# Interface variants of an antibody Fv against BC_1012

The target is BC_1012, a UPF0145 protein from Bacillus cereus. Its site combines a largely acidic helical surface with strands bearing both hydrophobic and charged side chains.

Target sequence: MIVTTTSGIQGKEIIEYIDIVNGEAIMGANIVRDLFASVRDVVGGRAGSYESKLKEARDIAMDEMKELAKQKGANAIVGVDVDYEVVRDGMLMVAVSGTAVRI

Starting Fv: VH: QVQLVQSGAEVKKPGSSVKVSCKASGGKFSSYAISWVRQAPGQGLEYLGEVDMSSELTNYNKKFKGRVTITADKSTSTAYMELSSLRSEDTAVYYCARSRSVGGYPWYGFEYWGQGTMVTVSS VL: DVVMTQSPLSLPVTLGQPASISCRSSQSLVKFRGIIFLNWFQQRPGQSPRRLIYKASIRSSGVPDRFSGSGSGTDFTLKISRVEAEDVGVYYCMQNFNKPPTFGQGTKLEIK

Here is the predicted structure of the unmutated complex.
């Protein structure tokens, strides 16, 4: 499945606009707090662990969005947006959205 | 495909402890939580606690006041729930369930369930 | 703890007819961007629970489209458009907005 931030896919015509699709993942407050504590140790080599947790949260959110698109009969998602937001109790939400289409 | 396989049924005396295992397999992410939920015969569902399998962070239902200990073995993808100071009212089927989680917050929870483990507490 | 209240607790239904189960929470389950931390589970006789609906309205993979969820705030509904024999079992709502996660009492669906 093609997933892109652009509104279209060069060389492909959008045959059907199916629906808006979303995905979310939440990083717990303990992870977020430990990430902030480790940022001051970036020179000490802890930055990679911090980045990998953010990436996994994003990948989980993206997988949810792709699963929804497949259930709706889409073969591509366009106009994808990724947001990071601090939410209740110091948790971090990774939210993704896009338009499920058929090409 | 995600699968959760639990250890077998147990018969215990009051005052003893029980430890139930839950082995997770499949799925594309290493970040998930294993939660524990029990069901007394003919009763509803009751949450006990959880462990995030990547961070090993835990959360517990305070109703059990430290009688529940939940641990993870990441090398075997296995979670354990130990319930101590058993009483007859702890007789129940104990389920594990898997949720999407990073840092021990299993929202959209309990996507996959184990087969259940019957624990019988009798004198 | 967030209290989840289901009604009815017993629901006899004729095959092929619709069914509706209500769930009310003691506090709002809506958070950022309208995300709703309400789930529905089905437990067939002798089986483990199975998640039907999450985010109040999104069907889990493999769940038939005759199941639908709706609601916001504190009031939620699970609907079955045409009850089939395999739908016999107990249905639970659950919130995962505040710890600990809490379940409703269950609604036993039976064919009459």
């Amino acid at each position: 499945m093609i997933v892109t931030t652009t509104s279209g896919i060069q060389g492909k015509e959008i045959i059907e606009y199916i629906d808006i699709v979303n995905g979310e993942a939440i990083m717990g407050a303990n992870i977020v707090r430990d990430l902030f504590a480790s940022v001051r140790d970036v020179v000490g080599g802890r930055a990679g662990s911090y980045e990998s947790k953010l990436k996994e949260a994003r990948d989980i959110a993206m997988d949810e969005m792709k699963e929804l698109a497949k259930q709706k009969g889409a073969n591509a998602i366009v106009g994808v947006d990724v947001d990071y937001e601090v939410v209740r109790d110091g948790m971090l939400m990774v939210a993704v959205s896009g338009t499920a289409v058929r090409i | 495909q995600v699968q959760l396989v639990q250890s077998g049924a147990e018969v215990k005396k009051p005052g003893s402890s029980v430890k139930v295992s839950c082995k997770a397999s499949g799925g594309k992410f290493s970040s998930y939580a294993i939660s524990w939920v029990r069901q007394a015969p003919g009763q509803g569902l009751e949450y006990l606690g959880e462990v995030d399998m990547s961070s090993e962070l835990t959360n517990y239902n305070k109703k059990f006041k430290g009688r529940v200990t939940i641990t993870a073995d990441k090398s075997t993808s296995t979670a354990y729930m130990e319930l101590s100071s058993l009483r007859s009212e702890d007789t129940a089927v104990y389920y594990c369930a898997r949720s999407r989680s990073v840092g021990g917050y299993p929202w959209y929870g309990f996507e996959y369930w184990g087969q259940g483990t019957m624990v019988t507490v009798s004198s | 703890d967030v209290v989840m209240t289901q009604s009815p607790l017993s629901l006899p239904v004729t095959l092929g007819q619709p069914a509706s189960i209500s769930c009310r929470s003691s506090q709002s389950l809506v958070k950022f961007r309208g995300i709703i931390f309400l789930n529905w589970f089905q437990q067939r006789p002798g089986q483990s629970p199975r998640r039907l609906i999450y985010k109040a309205s999104i069907r889990s993979s493999g769940v038939p489209d005759r199941f639908s969820g709706s609601g916001s705030g504190t009031d939620f509904t699970l609907k079955i458009s045409r009850v089939e024999a395999e739908d016999v079992g107990v249905y639970y709502c659950m919130q995962n907005f505040n710890k600990p996660p809490t379940f409703g009492q269950g609604t036993k669906l039976e064919i009459k």

All structures and binding outcomes here are computed, not measured. Numbering is sequential along each chain. Binder residues are marked heavy or light, and unmarked residues belong to the target.

Initially, heavy CDR-H1 lies along the helix from E56 to D63, CDR-H3 covers E24 through G28, and light CDR-L1 reaches D83, E85 and V87. Each mutant is compared with the parent sequence, the best design so far. Only advantageous mutants are carried forward; tolerated ones rank about level with it and are set aside.

## The strand face and its helical flank

Heavy F29→L, heavy S54→M and light R33→Y are together predicted to be damaging. The tyrosine hydrogen-bonds to E85 but cannot replace arginine's salt bridges to D83 and E85. The smaller leucine keeps I60 and loses D59 and D63, while methionine only grazes K53. Either loss could contribute.

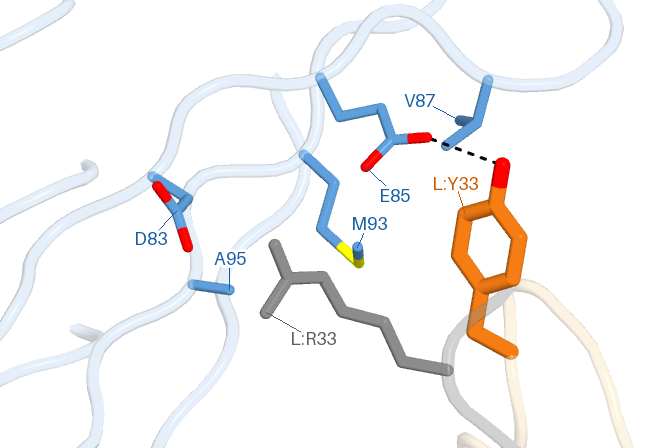
Light R33→Y near D83, E85 and M93, with the old side chain gray, the new one orange and target residues blue. Throughout, dashed lines are the polar contacts of just the one model drawn; the text goes by what most predictions agree on, which may be fewer bonds.

Combining heavy S55→V with light F32→L and light R33→S is also predicted to be damaging. Serine keeps M93 but forfeits the salt bridges, and heavy K28 separates from D63. Leucine trades V87 for I26, R88 and M91, apparently without compensating, and valine adds little in CDR-H2.

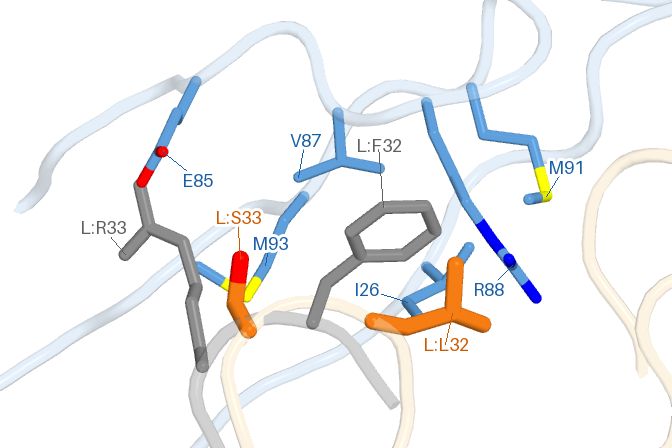
Light F32→L and light R33→S near E85, V87 and M91, with the old binder laid onto the new pose.

The mutant carrying heavy F29→L, heavy V102→M and light K55→H is predicted to be damaging. Methionine extends CDR-H3 packing to K53 and E56, but leucine leaves the helix and histidine gives up lysine's salt bridges to E24 and E64. A shorter, mostly neutral side chain probably suits that acidic pair poorly.

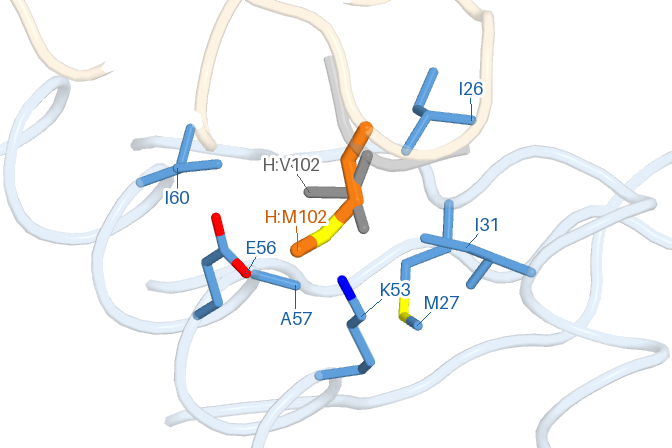
Heavy V102→M among M27, K53, E56 and A57.

Heavy R100→N, heavy W107→V and light K31→Q are predicted to be tolerated. Valine retains I26 but loses tryptophan's contacts with E24 and A25. This may be offset by asparagine settling against I60 and glutamine removing a positive charge beside R88.

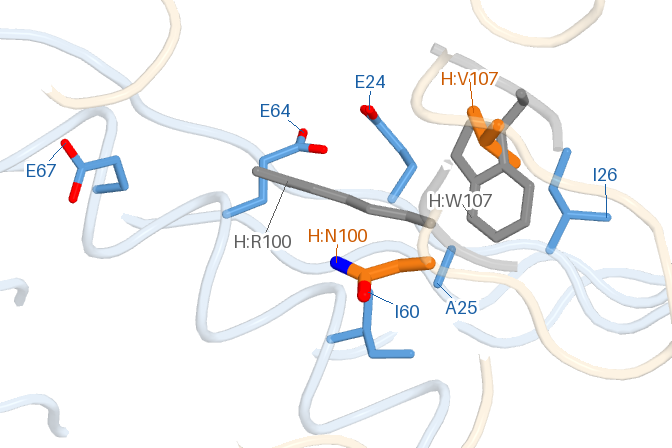
Heavy W107→V and heavy R100→N near E24, I26 and I60.

## The CDR-H2 margin and neighboring loops

Pairing heavy S55→W with heavy Y105→F is predicted to be tolerated. Tryptophan reaches I31, R46, Y50 and K53, where serine has no lasting contact, yet no net benefit follows. Phenylalanine preserves packing against I26 and M91, suggesting that the tyrosine hydroxyl is dispensable.

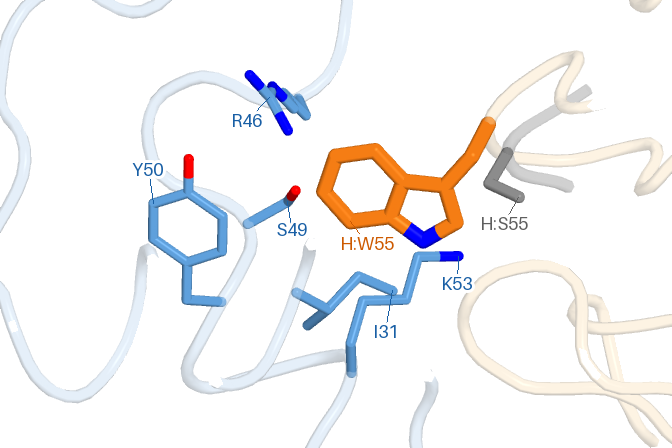
Heavy S55→W beside I31, R46, Y50 and K53.

A damaging result is predicted for heavy Y108→R with light F32→R and light R33→N. The heavy-chain arginine gains a salt bridge to E64. CDR-L1, however, loses its aromatic contact with V87 and exchanges its salt bridges for a hydrogen bond to E85, which probably outweighs the gain.

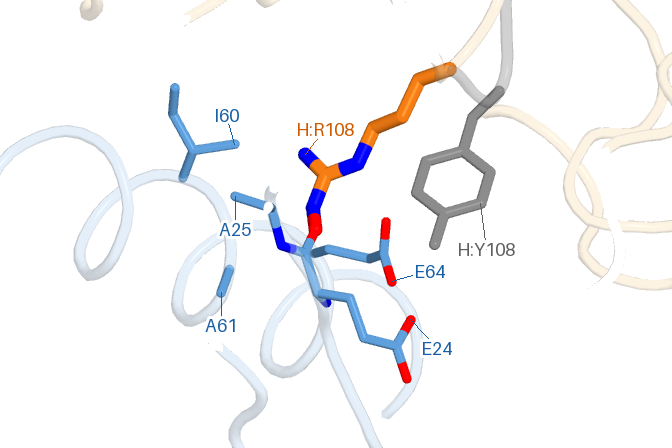
Heavy Y108→R near E24, I60 and E64.

Heavy S54→D and heavy Y105→P are predicted to be tolerated together. Aspartate turns a glancing contact with K53 into a salt bridge, and proline still meets I26 and M91. That patch seems to accept a nonaromatic ring.

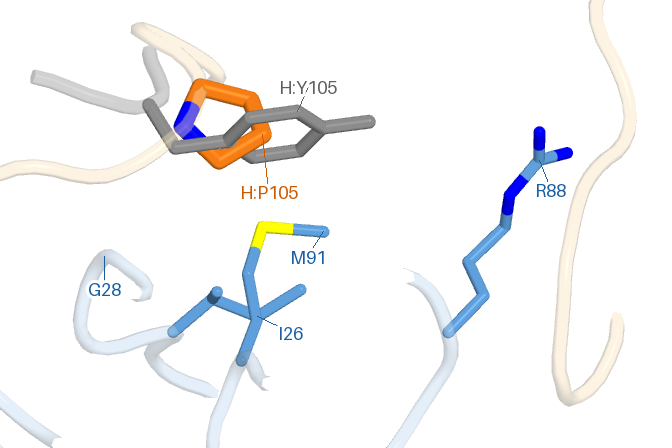
Heavy Y105→P beside I26 and M91.

Heavy S55→F with light F32→R is predicted to be damaging. The new phenylalanine covers I31, Y50 and K53, while arginine replaces packing against V87 with a hydrogen bond to its backbone. Because tryptophan at heavy position 55 appears in a tolerated mutant, the light-chain mutation is the likelier cause.

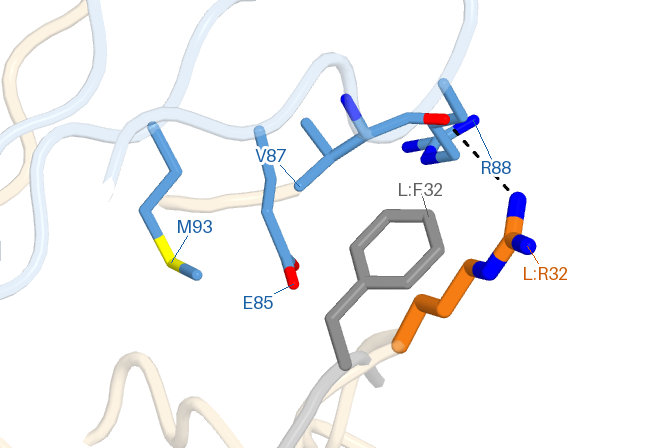
Light F32→R near E85, V87 and R88.

The prediction for heavy V102→I with light F97→L is that they are tolerated. Isoleucine keeps the main-chain hydrogen bond to G28 and adds I31, E56 and I60 to valine's packing. In CDR-L3, leucine loses R88, so opposing effects may cancel.

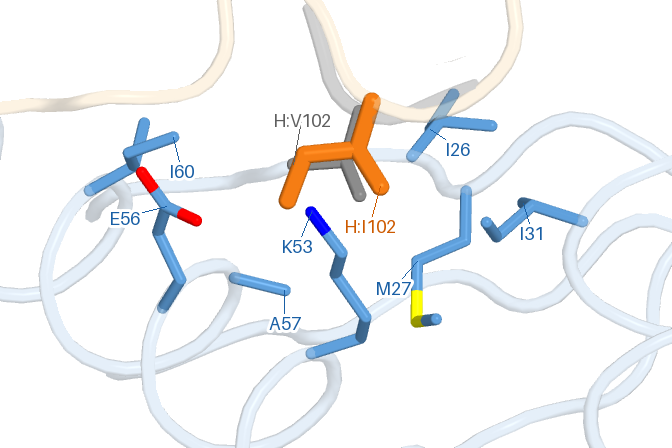
Heavy V102→I among M27, I31, A57 and I60.

Heavy S31→R and light I58→M are predicted to be damaging as a pair. Arginine exchanges serine's side-chain hydrogen bond to E56 for bonds to S52 and the A47 backbone, and methionine newly reaches E64 and L68. The pose shifts and CDR-H1 loses contacts at D59 and D63, suggesting that arginine is too bulky for the original fit.

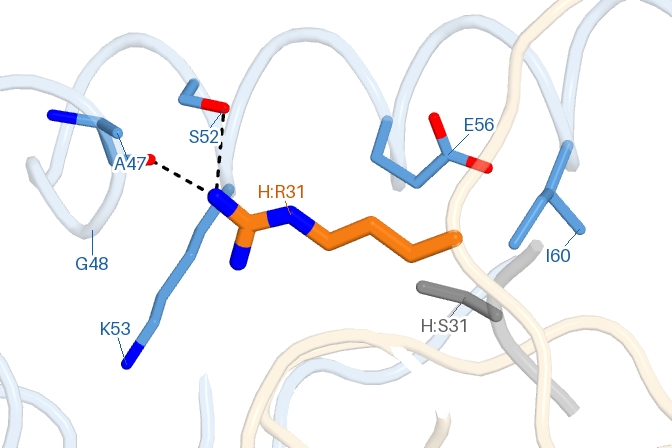
Heavy S31→R near A47, S52 and E56.

## CDR-H3 and the surface facing CDR-L1

Together, heavy R100→Y, heavy V102→I and light K31→Y are predicted to be advantageous, and they enter the parent sequence. Light Y31 replaces a charge likely repelled by R88 with a ring that rests against V87 and R88 and hydrogen-bonds to the R88 backbone. Heavy Y100 packs against I60, which arginine only brushes, and isoleucine adds K53. Charge relief and nonpolar packing plausibly both help, but no mutation is isolated.

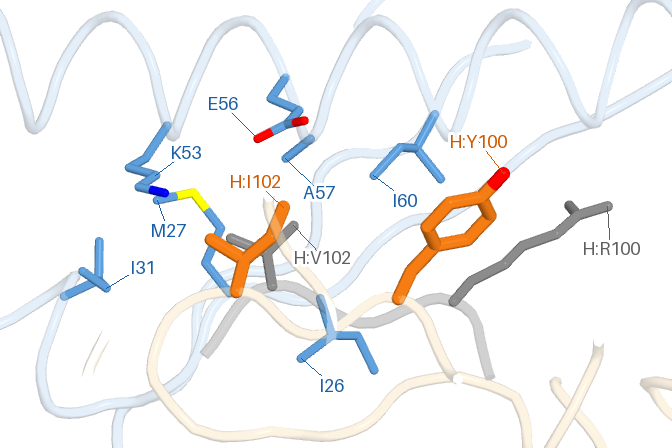
Heavy V102→I and heavy R100→Y near M27, A57 and I60.

Adding heavy Y105→F, heavy Y108→R and light N98→Q is predicted to be advantageous, so all are kept. Phenylalanine holds I26 and M91, arginine gives up a hydrogen bond to the E24 backbone and lies loosely near E64, and glutamine loses a faint contact with R88. These contacts do not explain the gain.

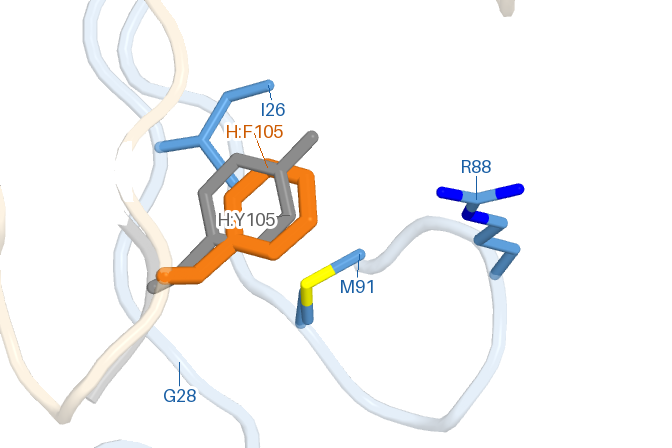
Heavy Y105→F beside I26, R88 and M91.

Heavy R108→H with light Y31→F is predicted to be tolerated. Histidine hydrogen-bonds to E64, which arginine only skims. Phenylalanine loses the bond to the R88 backbone but stays against I26 and V87, so the hydroxyl appears unnecessary.

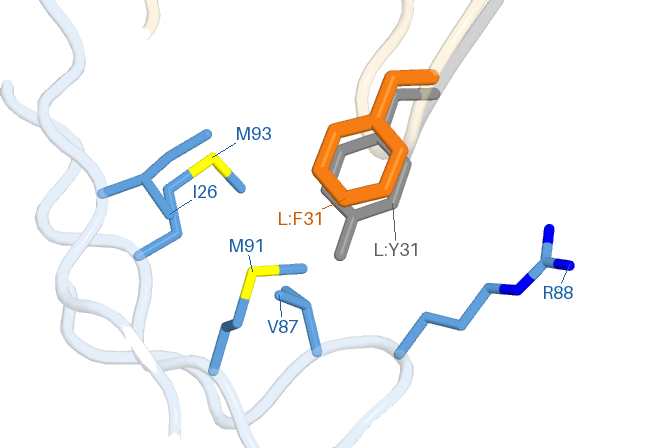
Light Y31→F among I26, V87, R88 and M91.

Also predicted to be tolerated is heavy S30→D with light Y31→D. The heavy-chain aspartate keeps its backbone bond to E56 but places like charges together. The light-chain aspartate loses all of tyrosine's contacts, and the salt bridges of light R33 disappear. The contacts leave this neutral outcome unexplained.

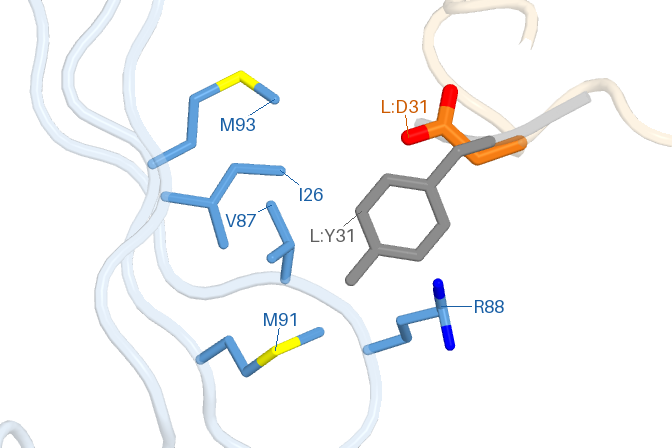
Light Y31→D near I26, V87 and R88.

Heavy I102→V, heavy F105→Y and light Y31→P are predicted to be slightly damaging. Valine loses A57, the restored tyrosine hydrogen-bonds to R88, and proline disengages from the strands. Reduced packing may contribute, although aspartate at light position 31 loses the same contacts in a tolerated mutant.

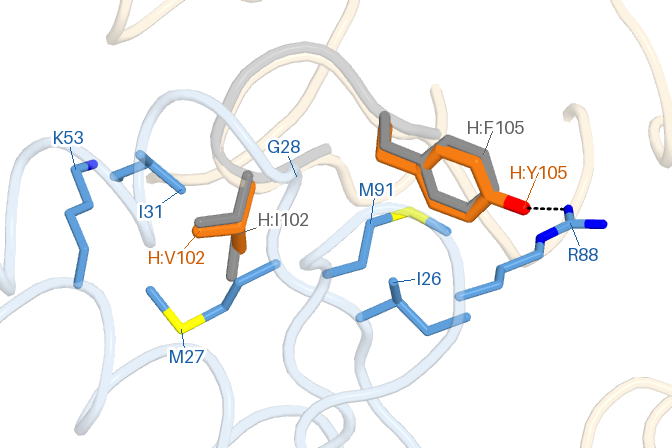
Heavy I102→V and heavy F105→Y near I26, M27, R88 and M91.

## Along the acidic helix

Heavy F29→Y and light I35→L are predicted to be tolerated. Tyrosine preserves the ring's helix packing and adds hydrogen bonds to D63 and the D59 backbone, while leucine keeps E24 but loses M93. The ring probably matters more than the added polar contacts.

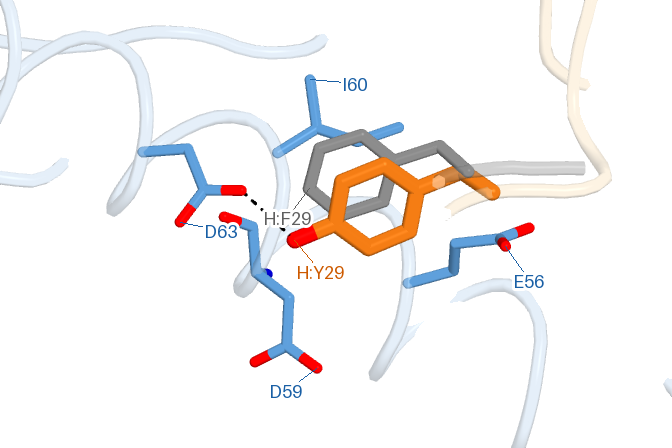
Heavy F29→Y beside E56, D59, I60 and D63.

The combination of heavy S30→A, light Y31→W and light Y54→R is predicted to be damaging. Alanine removes a side-chain hydrogen bond to E56. Tryptophan spreads over the strands as heavy W107 loses I26, possibly through crowding. The framework arginine trades a hydrogen bond to E64 for salt bridges with E64 and E67. The individual contributions remain unresolved.

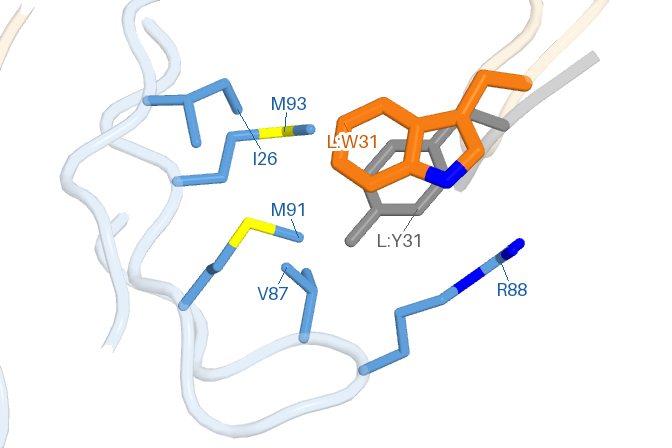
Light Y31→W among I26, V87, R88, M91 and M93.

Heavy Y100→L with light I58→F is predicted to be advantageous, and both are retained. Leucine maintains the contact with I60. In CDR-L2, phenylalanine packs against E64 and L68, where isoleucine only grazes E64, and neighboring light R59 gains Q71. Wider coverage of the helix is a plausible cause, though leucine may share the credit.

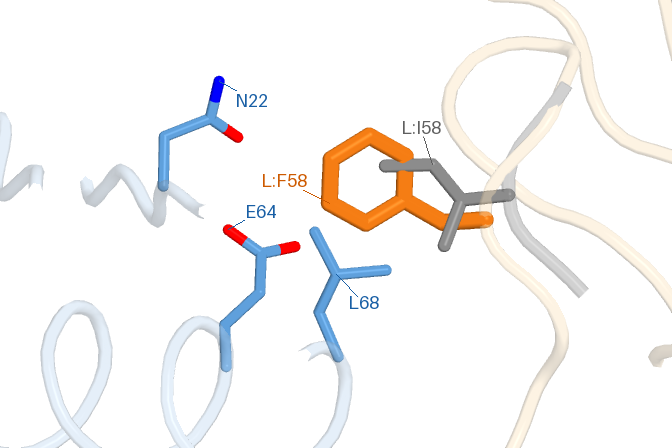
Light I58→F near N22, E64 and L68.

## The whole interface

This mutant is the best design overall. Its predicted binding is far better than that of the start, and its interface is modelled with confidence. It carries heavy R100→L, V102→I, Y105→F and Y108→R, and light K31→Y, I58→F and N98→Q.

Final Fv: VH: QVQLVQSGAEVKKPGSSVKVSCKASGGKFSSYAISWVRQAPGQGLEYLGEVDMSSELTNYNKKFKGRVTITADKSTSTAYMELSSLRSEDTAVYYCARSLSIGGFPWRGFEYWGQGTMVTVSS VL: DVVMTQSPLSLPVTLGQPASISCRSSQSLVYFRGIIFLNWFQQRPGQSPRRLIYKASFRSSGVPDRFSGSGSGTDFTLKISRVEAEDVGVYYCMQNFQKPPTFGQGTKLEIK

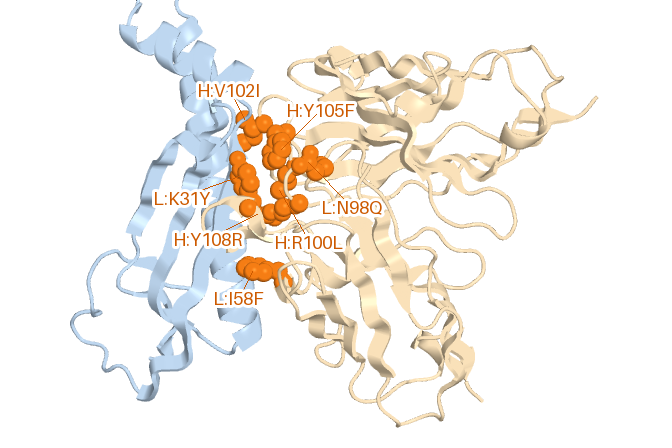
The final complex, with the target pale blue, the binder pale orange and side chains that differ from the start as orange spheres.

Because every mutant combines mutations, preferences at single positions are inferences. The predictions favor a hydrophobic CDR-H3 center: heavy L100 on I60, heavy I102 on M27, I31 and A57 with its backbone bonded to G28, and heavy F105 and heavy W107 around I26. They also favor aromatic rings nearby, with heavy F29 and light F58 on the helix and light Y31 and light F32 around V87, although light position 31 is fairly permissive.

Around this packing, the favored design meets the target's acids with positive or polar groups. Light R33 pairs with D83 and E85, light K55 with E24 and E64, heavy R108 with E64, and heavy K28 with D63, while the small heavy S30 and heavy S31 hydrogen-bond to E56.

The predictions argue against leucine at heavy position 29, arginine at heavy position 31 or light position 32, and replacing light R33 or light K55. A positive charge beside R88 is probably best avoided, and extra aromatic packing from heavy position 55 brings no predicted gain in the combinations tried.